The target is HipA N-terminal subdomain 1 domain-containing protein.

Target sequence: MKQAIVYWKTLKAGILTESDEGYSFAYDKDYLTMPEAQGISLTMPLREEPFQSNMLHPFFDGLIPEGWLLDIAQKNWKIDSRDRMALLLACCRDCIGAVSIEPLNTTEDDE

Starting minibinder sequence: SNYSPEFLAKKAIIYEAYLANMSLLKRLYVENPGIITDEEYQRIEKEIVDRKNRKLEALYASQ

Computed backbone of the complex, before any changes:
Amino acid sequence: MKQAIVYWKTLKAGILTESDEGYSFAYDKDYLTMPEAQGISLTMPLREEPFQSNMLHPFFDGLIPEGWLLDIAQKNWKIDSRDRMALLLACCRDCIGAVSIEPLNTTEDDE
Amino acid sequence: SNYSPEFLAKKAIIYEAYLANMSLLKRLYVENPGIITDEEYQRIEKEIVDRKNRKLEALYASQ
């Protein structure tokens, strides 16, 4: 099981989880109460229920690089291109856009 | 004149991906000297911009 904190600007917006059951994104309860809170995507509006998917949600998958940049990232971190969660965690930290990804629980998983 | 929520969501993803990819390129270039040459940086930067523009063109054409 891999988890990531999803930031919207500087706010902890929610948690993305990869498990044997697929992917789940859930907004943080505190985030949902903030007046400045916005959905991270128009297709994932603010709500309490998690967004479940068999594959990495298109919004997150679309952040992963393609082409030559993907090749460099894969070689730099030795990540299989089919491991979309690992690519997301490696490639999408501290982004200049609204959304950034930070690994959670990486020390427990020994991955 | 008005774009659907689906169209706006797709457009936003294209821009977020562009910004995330530029952030990664800069991080790899600055934090890992010798991994990316100046010439490679310019070529990858152009590819990121070109990919964003191609996706935007395709999105608007689908309307």
């Amino acid at each position: 099981m891999k988890q990531a904190i999803v930031y919207w600007k500087t706010l902890k917006a929610g948690i993305l989880t990869e498990s044997d059951e697929g992917y789940s994104f859930a907004y943080d309860k505190d985030y949902l109460t903030m007046p400045e809170a916005q959905g991270i995507s128009l297709t994932m509006p603010l709500r309490e229920e998690p967004f479940q998917s068999n594959m990495l949600h298109p919004f997150f998958d679309g952040l992963i690089p393609e082409g030559w940049l993907l090749d460099i990232a894969q070689k730099n971190w030795k990540i299989d291109s089919r491991d979309r969660m690992a690519l997301l965690l490696a490639c999408c930290r501290d982004c200049i856009g609204a959304v950034s990804i930070e690994p959670l629980n990486t020390t427990e998983d020994d991955e | 004149s008005n774009y659907s929520p689906e169209f706006l969501a797709k457009k936003a993803i294209i821009y977020e991906a562009y910004l995330a990819n530029m952030s990664l390129l800069k991080r790899l270039y600055v934090e890992n000297p010798g991994i990316i040459t100046d010439e490679e940086y310019q070529r990858i930067e152009k590819e990121i911009v070109d990919r964003k523009n191609r996706k935007l063109e395709a999105l608007y054409a689908s309307q």

The structures and outcomes described here are computed from a structural model, so they are plausible but have not been measured.

The first candidate is Arg27Ala, in the binder's helix 1, where the arginine hydrogen-bonds to the backbone of target Ala90 and Arg93. With this mutation, predicted binding gets much worse. Alanine makes no lasting contact, and binder Ser23 also loses its hydrogen bond to the target's Ile96 backbone. The long arginine probably anchors this stretch of helix.

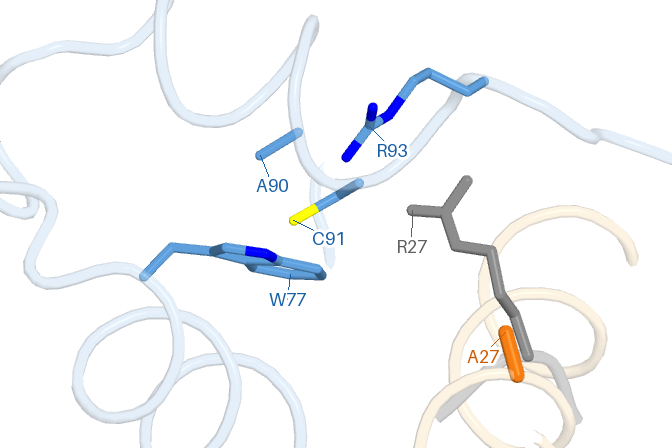
Arg27Ala near target Trp77, Ala90, Cys91 and Arg93, with the old side chain gray, the new one orange and the target blue. Throughout, dashed lines are the polar contacts of just the one model drawn; the discussion ignores those that don't recur across predictions.

Next come Asn21Glu and Ser23Arg in helix 1, with Arg51Lys in helix 2. Asn21 and Ser23 hydrogen-bond to the backbone of target Leu63 and Ile96, respectively, while Arg51 forms a salt bridge with target Glu66. Relative to the current lead, still the starting design, modelled affinity drops sharply. The binder cannot be placed reliably, so contacts offer no explanation, though glutamate cannot donate a hydrogen bond as asparagine does.

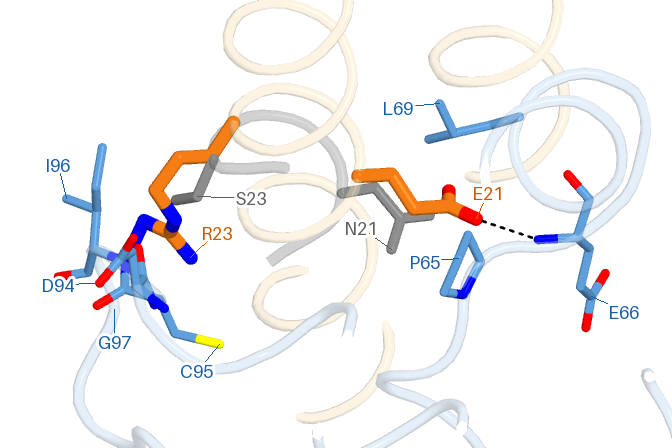
Asn21Glu and Ser23Arg, with target Pro65, Glu66, Cys95 and Ile96.

Leu8Val shortens a helix 1 side chain that has no persistent contact with the target. Predicted affinity stands about level with that of the current lead. Valine makes no lasting contact either, which likely explains the indifference, and the mutation is not kept.

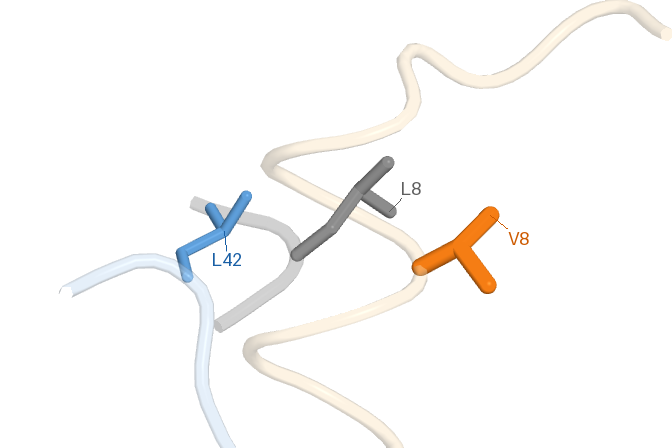
Leu8Val, with target Leu42.

Leu28Glu replaces a helix 1 leucine that rests against target Asn76 and Trp77. Here, computed binding gets far worse. No dependable bound arrangement emerges, plausibly because a carboxylate is costly to strip of water and a poor partner for the tryptophan's nonpolar face.

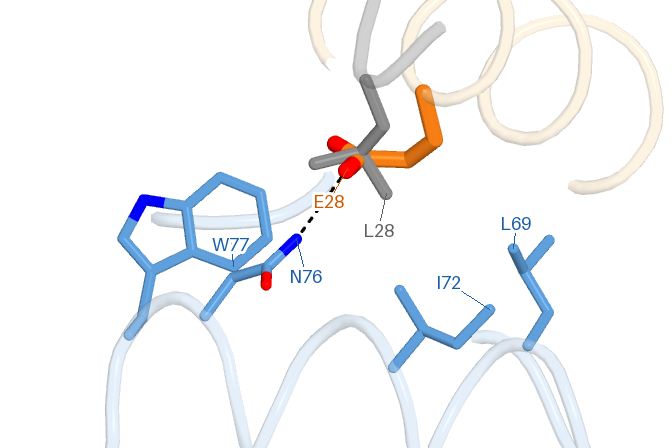
Leu28Glu, with target Leu69, Ile72, Asn76 and Trp77.

Ala9Val in helix 1 comes with Arg43Tyr and Ile48Ser in helix 2. Ala9 sits against target Leu42, Arg43 lies on target Trp68, and Ile48 grazes target Leu69. Expected affinity falls far below the current lead's. The complex is too uncertain to interpret, and no single mutation can be blamed.

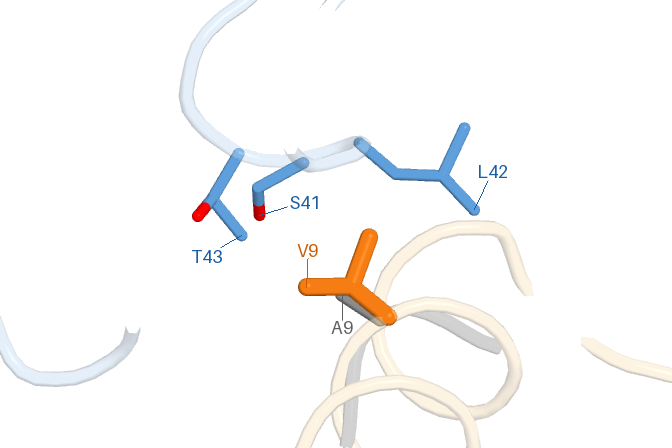
Ala9Val, overlaid on the earlier design's pose, with target Ser41, Leu42 and Thr43.

Another candidate combines Pro5Tyr and Leu19Ile in helix 1 with Ile36Tyr in the connecting loop. Pro5 has no regular partner, Leu19 covers target Ile96 and Gly97, and Ile36 meets target Ile72. Predicted binding gets much weaker. Tyr5 reaches target Leu42 and Tyr36 keeps Ile72, but Ile19 loses Gly97, and binder Asn21 and Ser23 lose their hydrogen bonds to the target backbone. The added packing apparently cannot repay those losses.

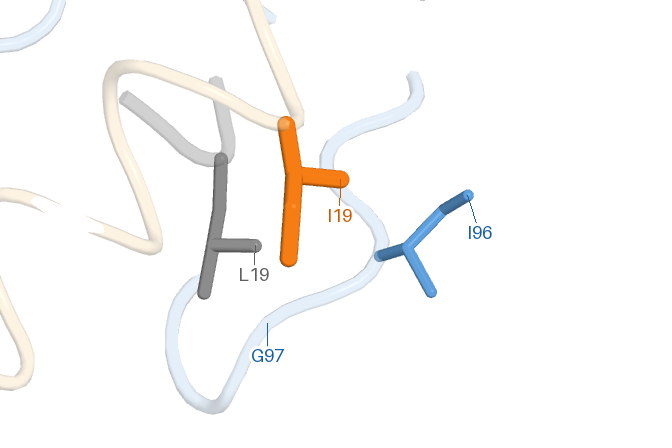
Leu19Ile, with target Ile96 and Gly97.

Leu8Phe, Glu16Arg and Leu19Phe all lie in helix 1. Leu8 is largely free, Leu19 covers target Ile96 and Gly97, and Glu16 lies along target Gly97 and Ala98, hydrogen-bonding to the latter's backbone. Against the current lead, modelled affinity decreases steeply. Phe8 stays free, Arg16 turns to target Phe59, Phe19 holds only Ile96, and the Asn21 and Ser23 bonds vanish again. The bulkier residues may unseat the helix from this target loop.

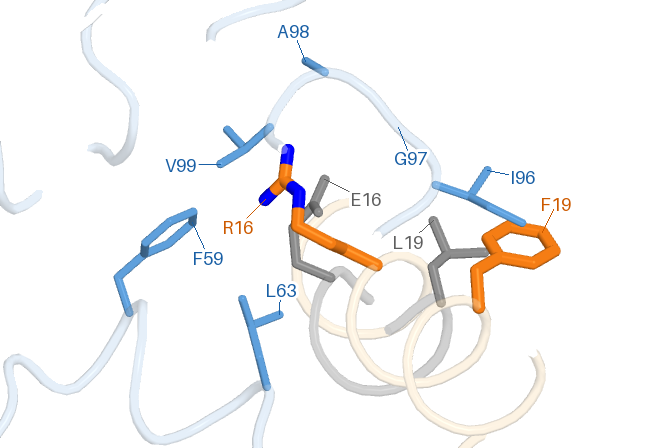
Glu16Arg and Leu19Phe, with target Phe59, Ile96, Gly97 and Ala98.

Arg27Leu, Ile35Leu and Arg43Tyr alter, in turn, the arginine bonded to target Ala90 and Arg93, a loop residue brushing target Ile72 and Asn76, and the arginine on target Trp68. Predicted affinity stands below that of the current lead. Leu35 settles against both its neighbours and Tyr43 keeps Trp68, but Leu27 holds nothing. Its missing hydrogen bonds are the likeliest cost, given Arg27Ala.

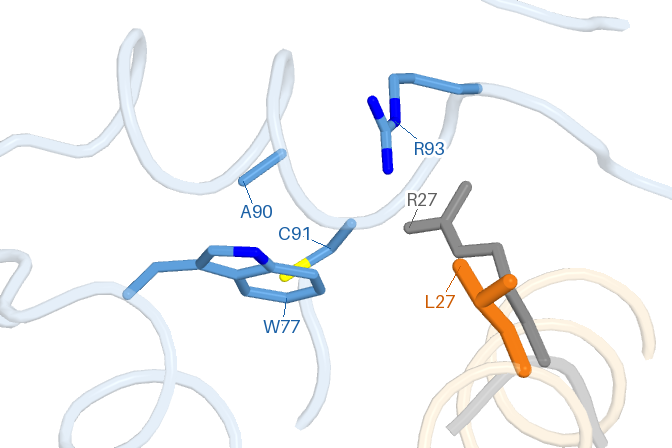
Arg27Leu, with target Trp77, Ala90, Cys91 and Arg93.

Ile14Leu, Asn21His and Ser23Arg return to helix 1. Ile14 has no stable contact, Asn21 engages target Leu63 and Pro65, and Ser23 engages target Cys95 and Ile96. Computed binding stays about where it was, and the current lead remains. Leu14 is still free, His21 hydrogen-bonds to the backbone of target Gly62 and Ile64, and Arg23 to that of Cys95. These bonds may offset those given up, including binder Glu16's to target Ala98. Arg23 can therefore be accommodated, at least in this company.

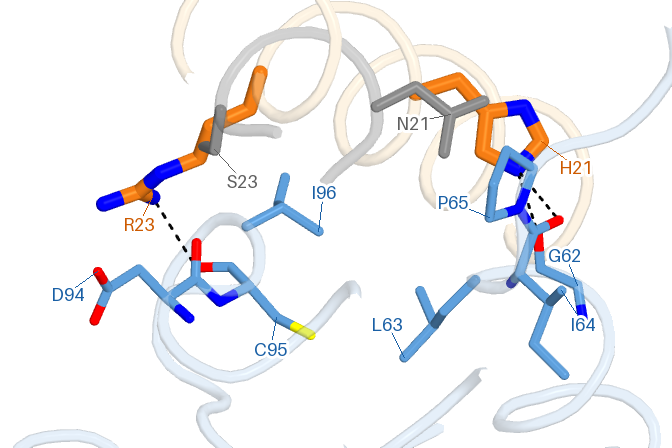
Asn21His and Ser23Arg, with target Gly62, Ile64, Pro65 and Cys95.

Asn32Gln lengthens a loop residue that only skims target Asn76. Predicted affinity increases, and this candidate becomes the current lead. Gln32 still just skims Asn76, while binder Glu47 gains a hydrogen bond to the target's Trp68 backbone. That bond also appears with Arg27Ala, so the contacts do not fully explain the gain.

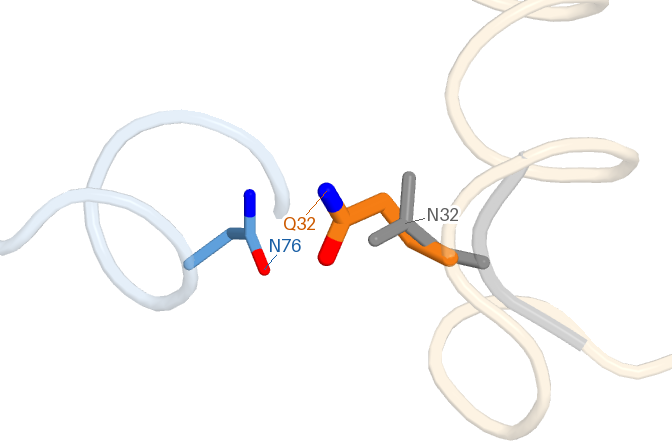
Asn32Gln, with target Asn76.

With Gln32 carried forward, the next mutations are Glu16Phe, Asn21Glu and Arg27Glu. All three original residues bond to target backbone: Glu16 at Ala98 and now Val99, Asn21 at Leu63, and Arg27 at Ala90 and Arg93. Expected affinity lands far below the current lead's. Phe16 lies on target Ile96 and Gly97, Glu21 hydrogen-bonds to target Trp68, and Glu27 finds no partner. Losing the original backbone bonds, along with Ser23's, probably outweighs the new contacts.

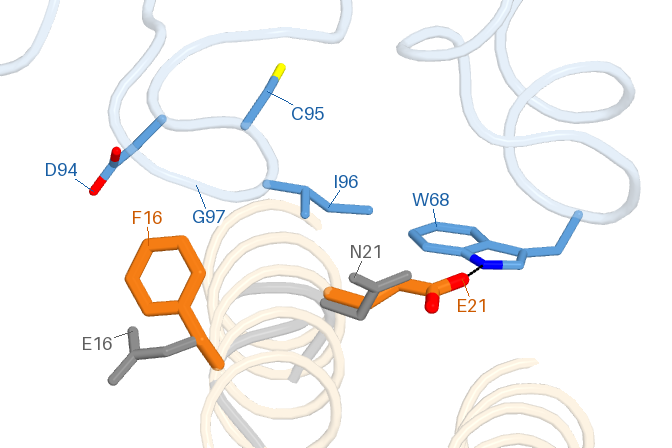
Glu16Phe and Asn21Glu, with the old binder overlaid on the new pose, near target Trp68, Ile96 and Gly97.

Glu16Lys, Ser23Pro and Glu47Gln also change residues bonded to target backbone: Glu16 at Ala98 and Val99, Ser23 at Ile96, and Glu47, in helix 2, at Trp68. With these, modelled binding gets worse. Gln47 keeps its bond, but Lys16 shifts to target Phe59 and Pro23 merely rests on Ile96. The lost hydrogen bonds are a likely cause, and proline may also strain the helix.

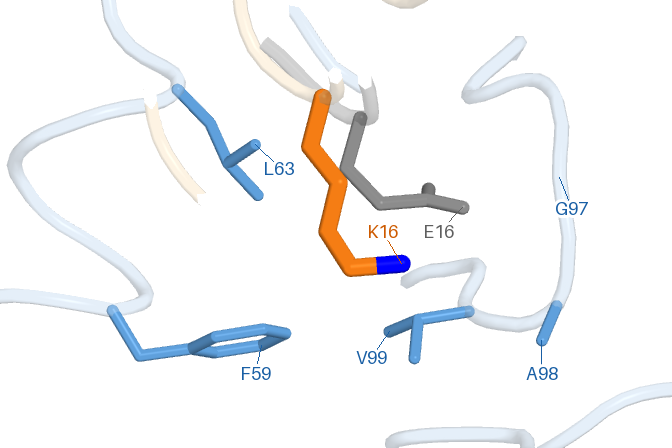
Glu16Lys, with target Phe59, Gly97, Ala98 and Val99.

Ala9Val, Leu24Arg and Arg27Ala run along helix 1. Ala9 touches target Leu42, Arg27 makes its usual backbone bonds, and Leu24 nestles among target Pro65, Leu69, Trp77 and Cys91. Compared with the current lead, predicted affinity decreases greatly. The binder has no trustworthy placement. Burying a charge in that hydrophobic pocket is probably costly, but Arg27Ala is damaging alone, so Arg24's share is unknown.

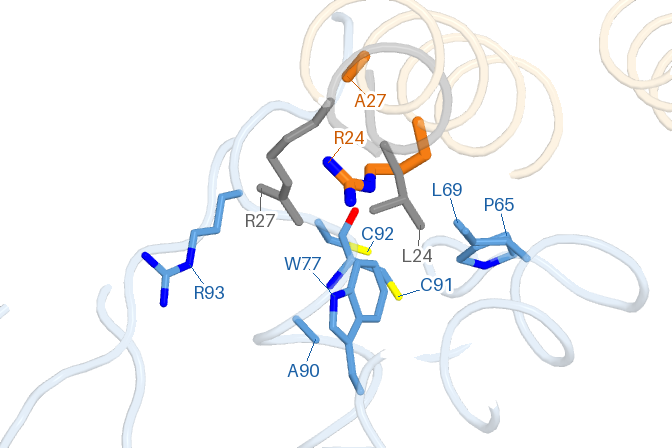
Leu24Arg and Arg27Ala, with target Pro65, Leu69, Trp77, Ala90 and Cys91.

Leu19Ile now comes alone, at the leucine covering target Ile96 and Gly97. Computed affinity stands below that of the current lead. Ile19 keeps both contacts and binder Arg27 gains a salt bridge to target Asp94, yet Glu16 and Ser23 lose their bonds to target Val99 and Ile96. Isoleucine branches close to the backbone, which may disturb its neighbours' fit.

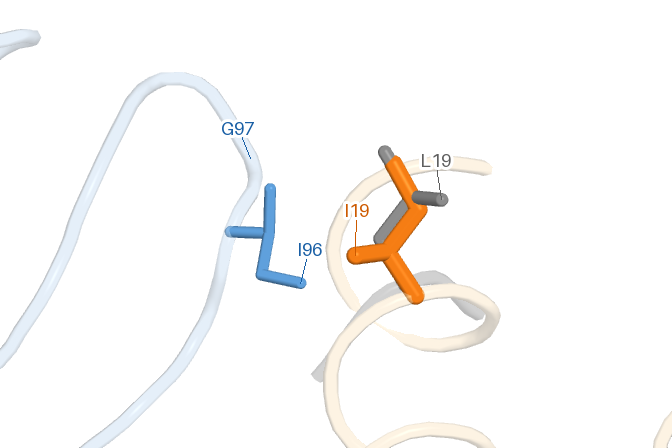
Leu19Ile beside target Ile96 and Gly97.

Ala17Gly, Ile35Leu and Arg43Asn span helix 1, the loop and helix 2. Ala17 lightly touches target Gly62 and Leu63, Ile35 brushes target Ile72 and Asn76, and Arg43 lies on target Trp68. Predicted binding gets much better, and all three pass into the current lead. Leu35 packs against Ile72, Asn43 keeps Trp68, and Gly17 remains in slight contact. Binder Leu8, Ile13 and Ala20 gain target Leu42, Pro58 and Leu63, respectively, although Glu16 loses Gly97 and Val99. Removing a methyl group may let helix 1 settle closer, but no mutation is tested alone.

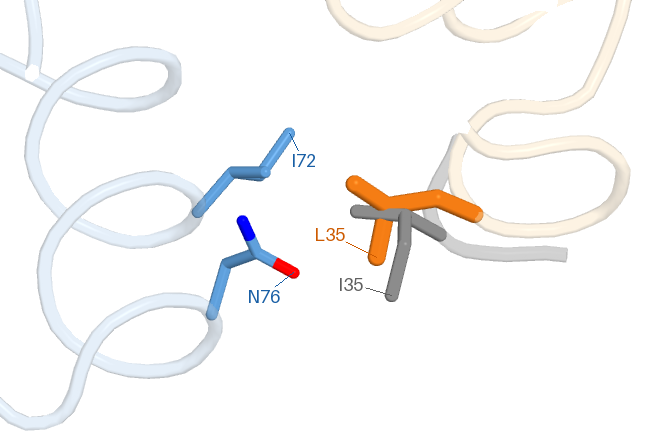
Ile35Leu, with target Ile72 and Asn76.

Asn43Ala trims the new asparagine resting on target Trp68. Modelled affinity is roughly maintained, and Asn43 stays. Alanine still reaches Trp68, suggesting that the amide contributes little.

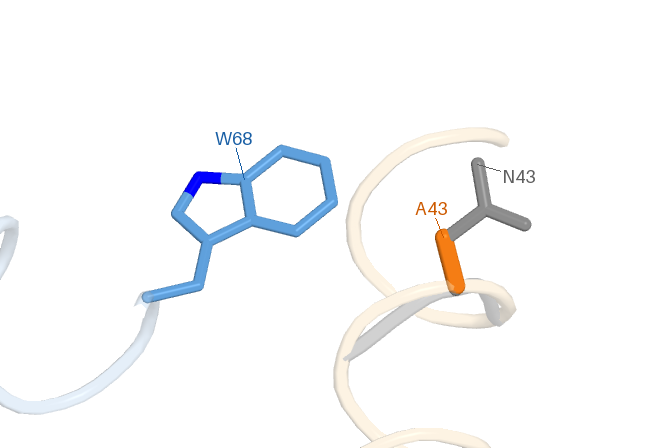
Asn43Ala, with target Trp68.

Arg27Leu by itself replaces an arginine that, in the current lead, hydrogen-bonds to the target's Ala90 backbone. Expected affinity stands far below the lead's. Leu27 only grazes target Asp94, and binder Glu16 lets go of target Ala98. As with alanine, a nonpolar side chain seems unable to replace a long hydrogen-bond donor.

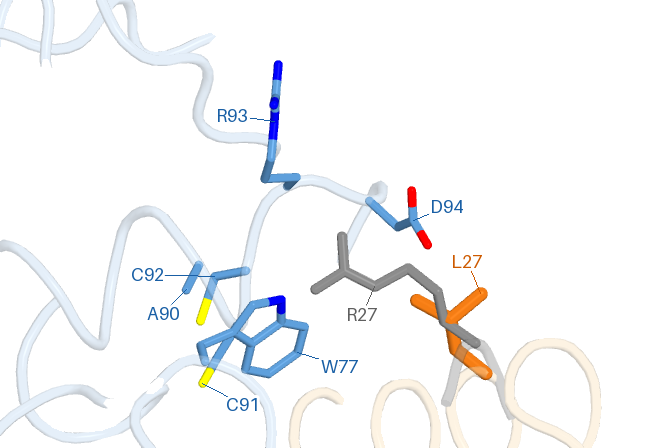
Arg27Leu, with target Ala90, Cys91, Arg93 and Asp94.

Tyr15Asn and Asn21His in helix 1 come with Glu40Ala in helix 2. Tyr15 has no lasting contact, Asn21 now only leans on target Pro65, and Glu40 touches target Trp68. Predicted binding stays about where it was, so none is kept. Asn15 remains free and His21 again bonds to the backbone of target Gly62 and Ile64, while Ala40 loses Trp68 and binder Glu16 loses target Ala98. Gains and losses may cancel.

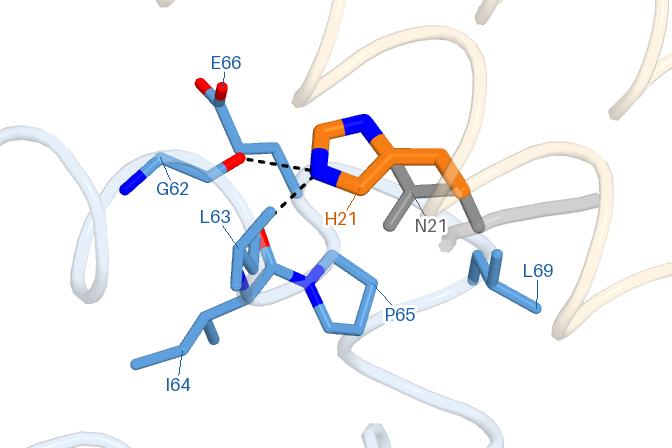
Asn21His, with target Gly62, Leu63, Ile64 and Pro65.

The best design overall carries Ala17Gly, Asn32Gln, Ile35Leu and Arg43Asn. It is predicted to bind far better than the start, with a confidently modelled interface.

Final sequence: SNYSPEFLAKKAIIYEGYLANMSLLKRLYVEQPGLITDEEYQNIEKEIVDRKNRKLEALYASQ

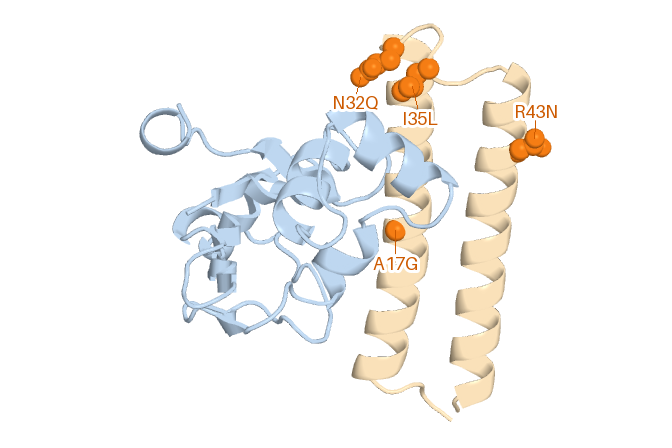
The whole final complex, with the target pale blue, the binder pale orange and side chains that differ from the start as orange spheres.

The predictions favor a binder with a hydrophobic centre flanked by hydrogen bonds to the target's backbone. Binder Leu24, Leu25 and Leu28 cover the patch formed by target Pro65, Leu69, Trp77 and Cys91, while Leu35 and Ile36 cover target Ile72 and Ile44 meets target Trp68. Arginine at binder position 27 is the clearest polar requirement. Glu16 and Ser23 hold the target backbone at Ala98 and Ile96, and between them position 19 prefers leucine to isoleucine. Binder Arg51 and Lys55 pair with target Glu66, though neither is tested alone.

The predictions also favor glutamine at binder position 32 and, as a set, Gly17, Leu35 and Asn43. Position 43 accepts alanine, and position 21 accepts histidine in the combinations tried. They disfavor removing Arg27 or putting an acid at 28. On weaker evidence, from combined mutations, they also disfavor arginine at 24, glutamate at 21, proline at 23, and basic or aromatic residues at 16.